# Nanobody variants against yeast DYN3

The target was the cytoplasmic dynein intermediate light chain DYN3 of Saccharomyces cerevisiae.

Target sequence: MDNCNAWDKLLSQNESTINSTETATITAIIYSPSSKTLHQFINICFPEGSNSILDTTLINYATIGWTNDLKENYSVDVYTLIRNTDDALDLLKPFLQEHSSKVRWLILLDWTLNDQKLWLNELSYAFNKIKQLNDDNEFSVWCLNSGEILNLQRHTTVWQSVHIDFILQTLRSFCYFNDSSLFYICEDHTEEKREEAQRLKYQELLKHFCEDRDMKDHIEMVKRSEILIPKGCDSIGLIKTVDERFEPTEVKEQHFLARYMDFIPTIDKIREDRKTTSGIDLDKLYPLEVFKVNIQEELGKMFAKYRENSRI

Starting nanobody, numbered sequentially rather than by an antibody scheme: QVQLQESGGGLVQPGGSLRLSCAASGFTFSSNVMYWVRQAPEKGLEWVSTITGTGGYTRYKESVKGRFTVSRDNAKNTLYLQMNSLKPEDAAQYYCATRNNAYTGDEFEYRGQGTQVTVSS

A model of the two together, with the target as the first chain:
């Protein structure tokens, strides 16, 4: 289809140069824990954005055209945001107030950042904040580098299957109750054809998510590093097939967060790996700072409070 | 230590039925999630069904839902797969499987030698 004869290729190219004025417009926001995670996601799942979105700034914007497997043209307005504080989402507020369409949220997690203890709290905050900022949302959570699950278990006294399963069941329960999709991105770099096939699958999944298409052909609930669960495809009973002792409804309870954080193993690297993504280095302010009120002071207060609570 | 023995395969006509059995030993059967997986020629292992240790929860591949039924008898350490309305696409070597508590990248690490299901046209 995309490898049509020369005539079809020319027509496809001409259509892609006619941006959003003649095609359906999609608004997508990629909310990433780091610039590295963001660029990796784009390279794997969204190659059309590779030249436009590789900026290292806290917030970026691009309009990108794509054509799906049904030869339908879309204009995608993509915003990217690196979360380095709890109020980073407020940077999007002026834009969201000027748009009336549905917003597709791609909330990224990354298995290599050693920040799994923070995931439930970060998701809870993000979903609640987003619902305050915008009325019409479609949510998805994308866990990159899930092949790291094997590497984590190389530390046999720290990471075990019960921890991996607990995180999975927590994320599935959270997404189930918040009407969100959950996708693990795992690449097999040992064989180029398999790697290319995996990337095409994730690219197609992203397009189906953004286009509100049926994704039931992309379900994977058994292989722990390759989980793919579109919104509406999970259930309490299915979540319990991982481990019956886990109670999905408890994820909604206020006290569950403390139990989640206590159960997840501690890894000293989290402080260094998240220095630029989980906190603000006040000596390295980004040039695209759009704050006008005492946001810098408030961020400093939040960092001091966060550091004391995390027992650094 | 984990031992799994599948049986009950055979040759059937399209629309026919078979019941597979899997005898388990060497582990606490009633505490382990069990799987049925299958492998057709030139294909990798394909997940078919999941059943939890108590049997309280099950899941099926979409293409077999409504036709196949997984069950277990924990008193006999035996897993079953009732296959009805068999199609040529169901022809494969069928395995029962479980996984090690220490994840090694293979969700179906422990499996038996399998039992062949053939659907002739």
């Amino acid at each position: 289809m995309d490898n049509c004869n020369a005539w079809d290729k020319l027509l496809s190219q001409n259509e892609s140069t006619i941006n959003s004025t003649e095609t359906a417009t999609i608004t997508a926001i990629i909310y990433s824990p780091s610039s590295k995670t963001l660029h990796q996601f784009i390279n794997i799942c969204f190659p059309e954005g590779s030249n436009s979105i590789l900026d290292t700034t806290l917030i970026n914007y691009a309009t990108i055209g794509w054509t799906n497997d049904l030869k339908e043209n879309y204009s995608v307005d993509v915003y990217t945001l690196i979360r380095n504080t709890d109020d980073a989402l407020d940077l999007l507020k002026p834009f969201l107030q000027e748009h009336s369409s549905k917003v597709r949220w791609l909330i990224l997690l990354d298995w290599t950042l050693n920040d799994q203890k923070l995931w439930l709290n970060e998701l809870s905050y993000a979903f609640n904040k987003i619902k305050q900022l915008n009325d019409d949302n479609e949510f998805s959570v994308w866990c990159l580098n899930s092949g790291e699950i094997l590497n984590l278990q190389r530390h046999t006294t720290v990471w075990q299957s019960v921890h991996i399963d607990f995180i999975l069941q927590t994320l599935r329960s959270f997404c189930y109750f918040n009407d969100s999709s959950l996708f693990y991105i795992c690449e097999d770099h040992t064989e180029e054809k398999r790697e290319e096939a995996q990337r095409l699958k994730y690219q197609e999944l992203l397009k189906h998510f953004c286009e509100d298409r049926d994704m039931k052909d992309h379900i994977e609930m058994v292989k722990r590093s390759e989980i793919l669960i579109p919104k509406g495809c999970d259930s309490i009973g299915l979540i319990k097939t991982v481990d019956e002792r886990f109670e999905p409804t408890e994820v909604k309870e206020q006290h569950f967060l403390a139990r989640y954080m206590d159960f997840i193993p501690t890894i000293d690297k989290i402080r260094e790996d998240r220095k630029t993504t989980s906190g603000i280095d006040l000596d390295k302010l980004y040039p695209l700072e759009v704050f006008k009120v005492n946001i810098q002071e408030e961020l400093g207060k939040m960092f001091a409070k966060y550091r004391e609570n995390s027992r650094i | 230590q984990v031992q799994l023995q599948e049986s009950g395969g055979g040759l059937v006509q399209p629309g026919g039925s078979l019941r597979l059995s899997c005898a388990a030993s060497g582990f606490t059967f009633s505490s382990n999630v069990m799987y049925w997986v299958r492998q057709a020629p030139e294909k990798g292992l394909e997940w078919v069904s999941t059943i939890t240790g108590t049997g309280g929860y099950t899941r099926y591949k979409e293409s077999v839902k409504g036709r196949f039924t997984v069950s277990r008898d924990n008193a006999k350490n035996t897993l079953y797969l009732q296959m009805n309305s068999l199609k040529p696409e169901d022809a494969a070597q069928y395995y029962c499987a479980t996984r090690n508590n220490a994840y090694t990248g293979d969700e179906f690490e422990y499996r038996g030698q399998g039992t062949q299901v053939t659907v002739s046209s």

All structures and binding effects described here were computed, and none was measured.

1. Change: Val33Phe, in the binder's CDR1. Predicted effect on its hold on the target: far looser. Val33 had only grazed target Thr241 and Val242, and with phenylalanine the binder could not be placed reliably. The ring was probably too bulky for that space. The starting design remained the incumbent.

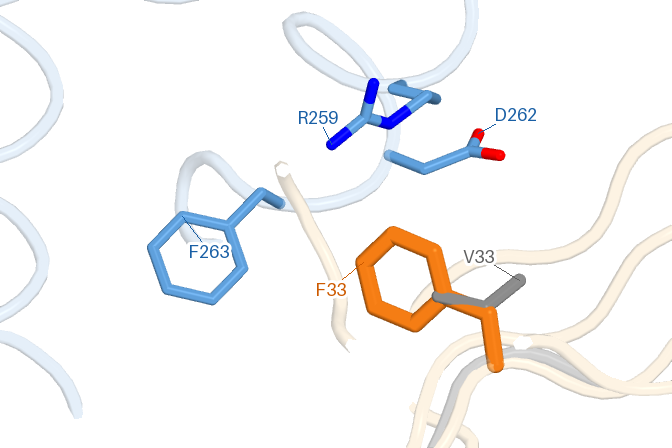
Val33Phe, with the earlier binder overlaid on the new pose, showing the old side chain in gray, the new in orange and target Arg259, Asp262 and Phe263 in blue. The close-ups each come from a single predicted structure, whose polar contacts are dashed; the text goes by what most predictions agree on, which may be fewer bonds.

2. For the design with Tyr57Gln in CDR2 and Asn100Ser in CDR3, the predicted strength of binding shrank sharply. Tyr57 had rested against target Gly237, Lys240 and Glu244, while Asn100 had just brushed Ser161 and Arg224. No dependable pose emerged. Loss of the broad aromatic surface seemed the likelier cause, though the changes were not tested separately.

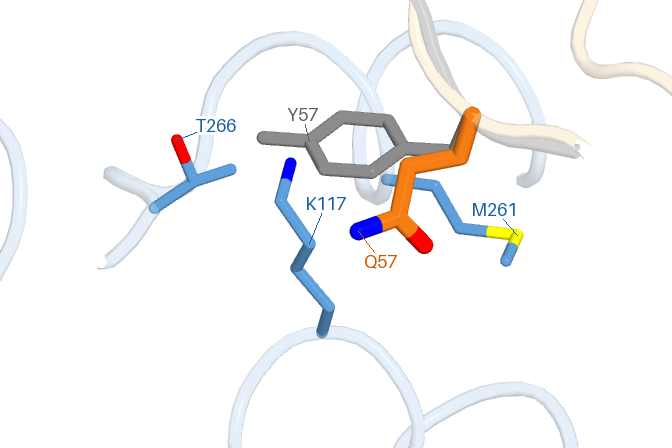
Tyr57Gln with target Lys117, Met261 and Thr266, the earlier binder overlaid on the new pose.

3. The design with Thr54Ser in CDR2 and Asn100Gly in CDR3 was predicted to bind the target better. Ser54 kept threonine's backbone and side-chain hydrogen bonds to target Glu244 but gave up its packing there. Gly100 made no lasting contact, while neighbouring binder Arg99 gained a hydrogen bond to the backbone of target Val242. Glycine may have let the loop settle more comfortably, but either change could have produced the gain. This design became the incumbent.

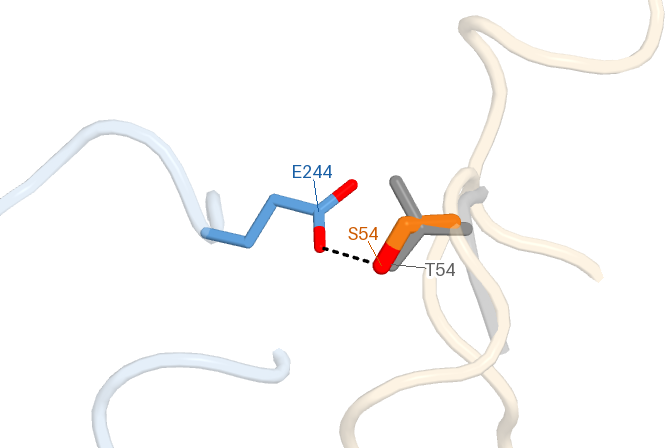
Thr54Ser beside target Glu244.

4. Change: Thr50Ser, in CDR2. Effect on the binder's modelled hold: much looser. Thr50 had made only glancing contact with target Thr241, yet removing its methyl group left the pose uncertain. The contacts did not explain so large a loss.

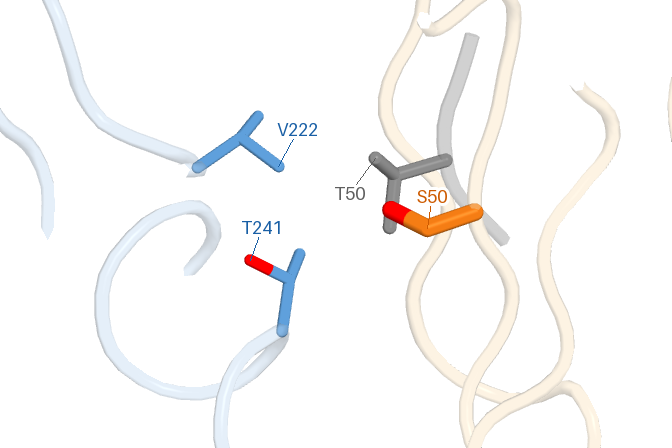
Thr50Ser beside target Val222 and Thr241.

5. For the design with Ser54Thr and, in CDR3, Arg99Trp, the computed strength of binding shrank. Arg99 had formed a salt bridge with target Asp165, bonded to the Val242 backbone and lain against Arg224 despite their like charges. The binder now adopted a different pose, with Trp99 against target His255, Ile295, Glu298, Leu299 and Met302, and position 54 bonding to Asp262 instead of Glu244. The large, neutral indole may have been a poor fit for arginine's polar surroundings.

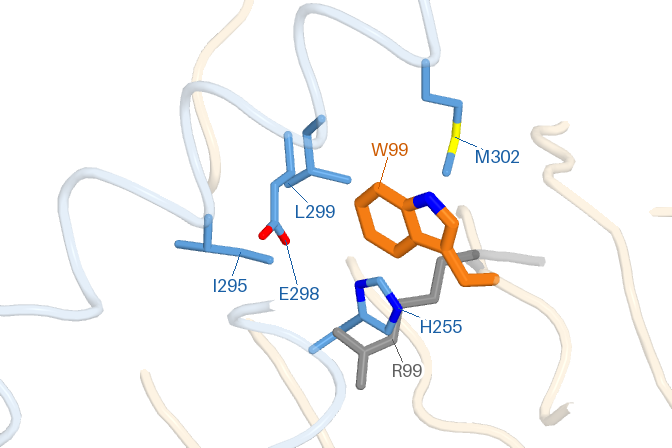
Arg99Trp with target His255, Ile295, Glu298, Leu299 and Met302, the earlier binder overlaid on the new pose.

6. The design with Ser54Thr and Arg99Lys was predicted to bind the target far worse. Without a trustworthy pose, neither the bonds to target Glu244 nor arginine's former contacts could be traced. Threonine at 54 had supported the starting pose, so suspicion fell mainly on lysine, which keeps the charge but lacks arginine's flat, hydrogen-bonding guanidinium group.

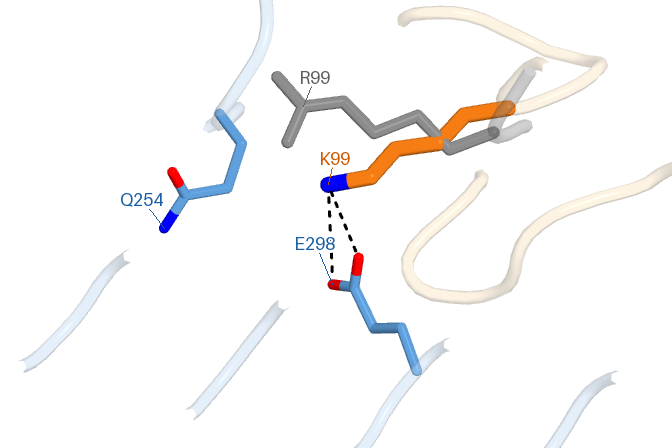
Arg99Lys with target Gln254 and Glu298, the earlier binder overlaid on the new pose.

7. Changes: Ser54Thr and, in CDR3, Glu107Thr. Expected effect on the binder's hold: far looser. Glu107 had lain along target Val222, Lys223 and Arg224, forming a salt bridge with Arg224 and a hydrogen bond to its backbone. The new complex was poorly defined. A short, neutral threonine at 107 could not supply that charge pairing, which probably mattered more than the change at 54.

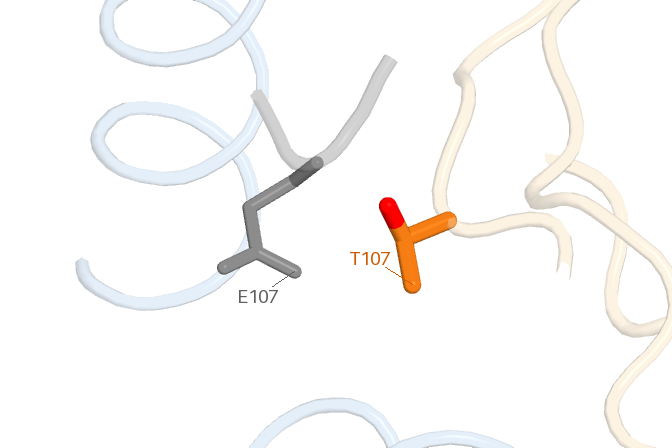
Glu107Thr, the earlier binder overlaid on the new pose, with no target residue near enough to draw.

8. For the Val33Asn design, the predicted strength of binding grew greatly. Where valine had merely skimmed target Thr241 and Val242, asparagine hydrogen-bonded to the backbone of both. A compact amide apparently satisfied polar groups that neither valine nor phenylalanine could. Binder Arg99 exchanged its links to target Asp165 and Val242 for a bond to the Val222 backbone, and binder Tyr103 lost a bond to target Ser225. The Asp165 salt bridge thus appeared dispensable. This design became the incumbent.

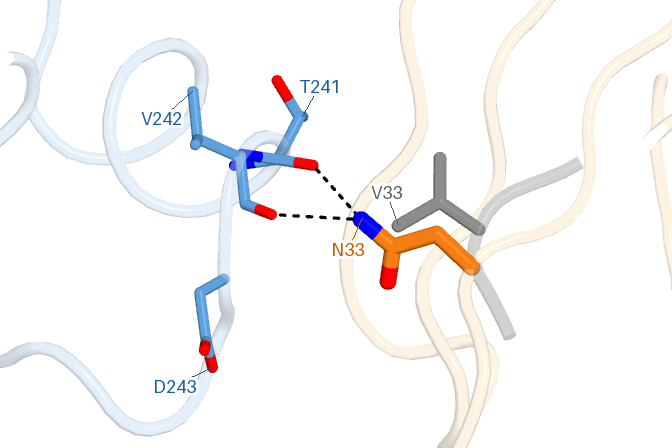
Val33Asn beside target Thr241, Val242 and Asp243.

9. The design with Thr52Ala in CDR2 and Arg99Tyr and Asn101His in CDR3 was predicted to bind much worse. Thr52 had touched target Thr241 and hydrogen-bonded to Glu244, Arg99 had engaged Val222 and Arg224, and Asn101 had held Ser161 through its own backbone. No reliable placement was found. Losing the hydroxyl at 52 or the guanidinium at 99 could have been responsible, but the effects could not be separated.

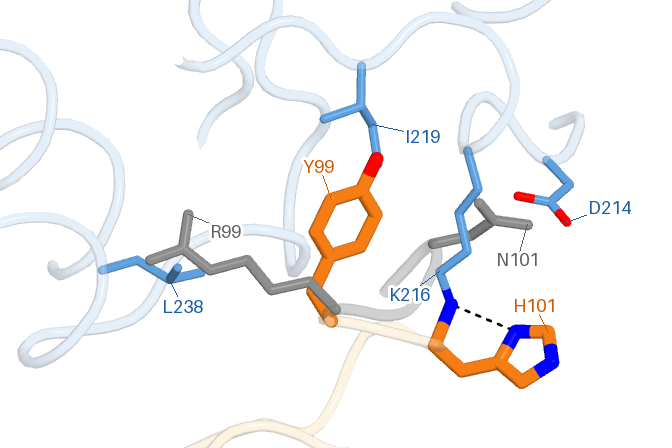
Asn101His and Arg99Tyr with target Asp214, Lys216, Ile219 and Leu238, the earlier binder overlaid on the new pose.

10. Changes: Thr52Leu, Tyr57Lys and Tyr103Thr. Effect on the binder's computed hold: far looser. In CDR3, Tyr103 had nestled against target Ile149, Leu150 and Arg224, with its backbone bonded to Gln153 and Ser161. This design removed that ring, the Tyr57 ring and the hydroxyl that position 52 offered to target Glu244, and its pose was unresolved. Any of these losses might have contributed.

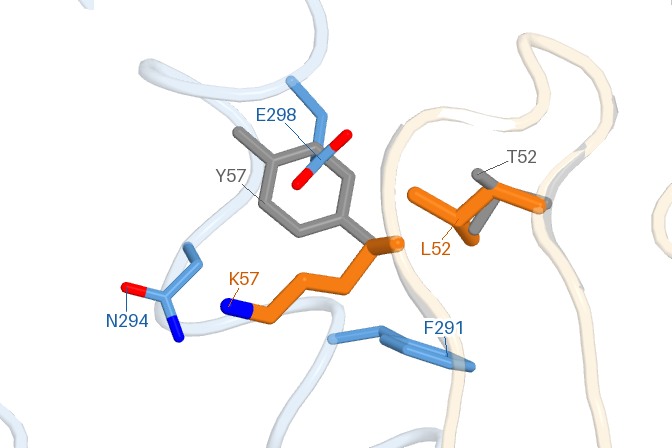
Tyr57Lys and Thr52Leu with target Phe291, Asn294 and Glu298, the earlier binder overlaid on the new pose.

11. For the design with Thr52Ser and Arg59Tyr in CDR2 and Ala102Gln in CDR3, the modelled strength of binding grew slightly. Ser52 retained the hydrogen bond to target Glu244 but no longer leaned on Thr241. Tyr59 kept arginine's contacts with target Met221 and Leu238 and added Val222, a hydrophobic patch plausibly better suited to a ring. Gln102 bonded through its backbone to target Ser161, which alanine had only brushed. No single change could be credited, and all three passed into the new incumbent.

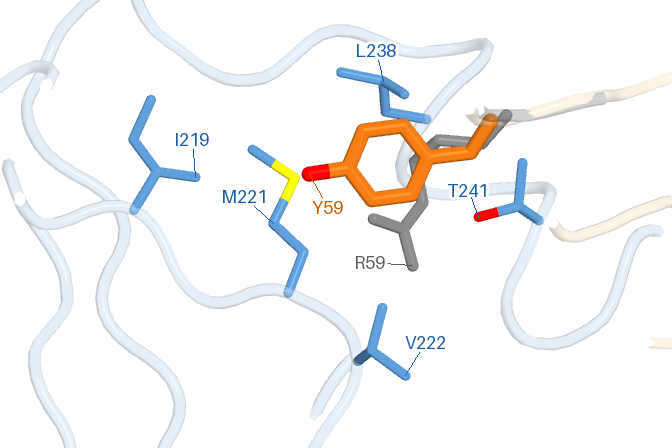
Arg59Tyr beside target Ile219, Met221, Val222, Leu238 and Thr241.

12. The design with Ser54Arg and Asn101Ala was predicted to bind about as well as the incumbent, which was retained. Arg54 kept the backbone bond to target Glu244 and replaced serine's side-chain bond with packing. Ala101 preserved the bonds to target Ser161, presumably because they came from its backbone, although binder Gln102 lost its own bond to that residue.

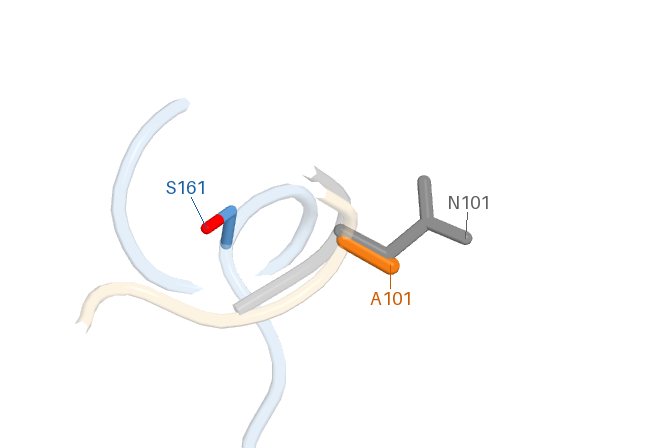
Asn101Ala beside target Ser161.

13. Changes: Thr58Gln in CDR2 and Asn101Tyr. Predicted effect on the binder's hold: neither appreciably tighter nor looser. Position 58 stayed in marginal contact with target Leu238 and Thr241, and Tyr101 maintained the backbone bonds to Ser161 despite its bulk. Binder Tyr57 lost contact with target Thr241. Neither change was carried forward.

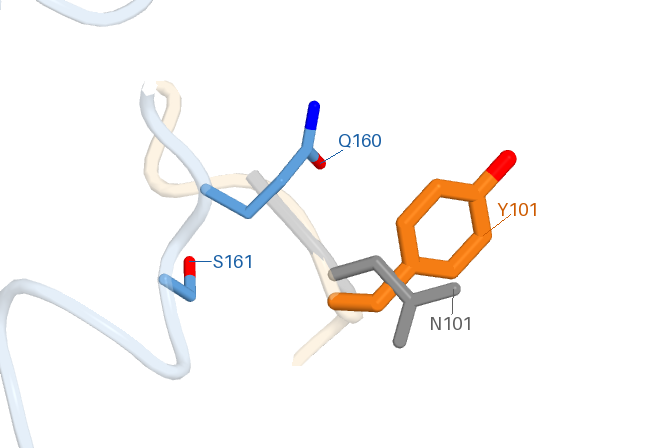
Asn101Tyr beside target Gln160 and Ser161.

14. For the Asn101Gln design, the expected strength of binding persisted at about the same level. The backbone at 101 again held target Ser161, while binder Gln102 lost its bond there. Made alone, this change supported the inference that the side chain at 101 mattered little. The incumbent stood.

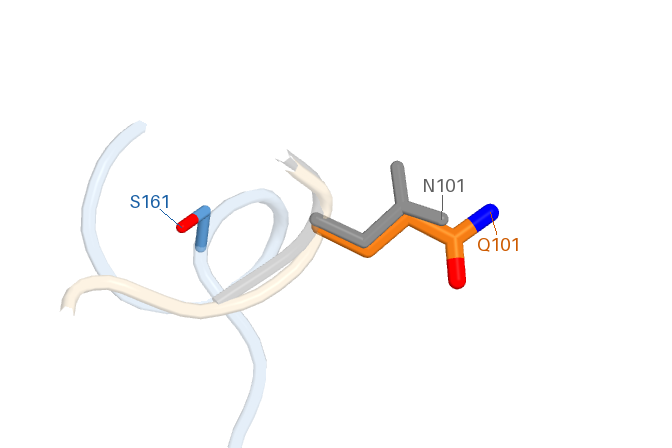
Asn101Gln beside target Ser161.

The best overall was design 11, carrying Val33Asn, Thr52Ser, Thr54Ser, Arg59Tyr, Asn100Gly and Ala102Gln. It was predicted to bind far better than the start, and its interface was modelled with confidence.

Final sequence: QVQLQESGGGLVQPGGSLRLSCAASGFTFSSNNMYWVRQAPEKGLEWVSTISGSGGYTYYKESVKGRFTVSRDNAKNTLYLQMNSLKPEDAAQYYCATRGNQYTGDEFEYRGQGTQVTVSS

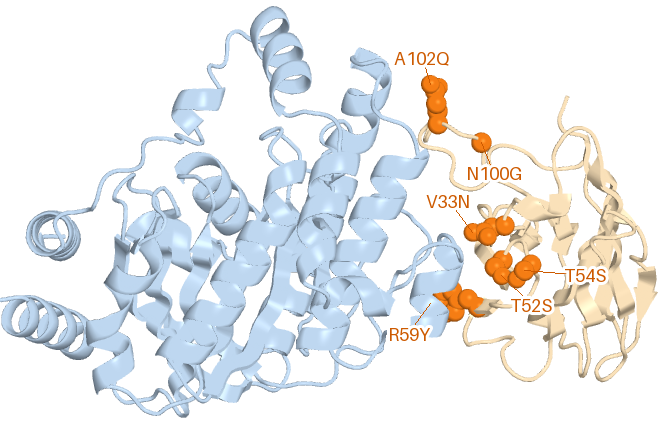
The whole final complex, with the target pale blue, the binder pale orange and side chains that differ from the start as orange spheres.

Against DYN3, the predictions favored compact hydrogen-bonding side chains facing target Thr241, Val242 and Glu244. The clearest case was binder Asn33, which reached the target backbone. Serines at binder positions 52 and 54 engaged Glu244, although a design with arginine at 54 fared comparably.

They also favored aromatic cover for the target's nonpolar surfaces: binder Tyr57 over Gly237 and Lys240, Tyr59 over Met221, Val222 and Leu238, and Tyr103 over Ile149 and Leu150. Around target Arg224, they favored keeping binder Glu107 for its salt bridge and Arg99 for its packing and its bond to the nearby backbone. The evidence for these five positions came from combined changes. Binder Trp47 and Phe108 also covered target Val222 but were never varied. Target Ser161 was held by the binder's backbone at 101 to 103, with small, amide and aromatic side chains all tolerated at 101.

The predictions argued against a bulky ring at binder position 33 and serine at 50. Less directly, they argued against losing the hydroxyl at 52, the rings at 57 and 103, the arginine at 99 or the negative charge at 107.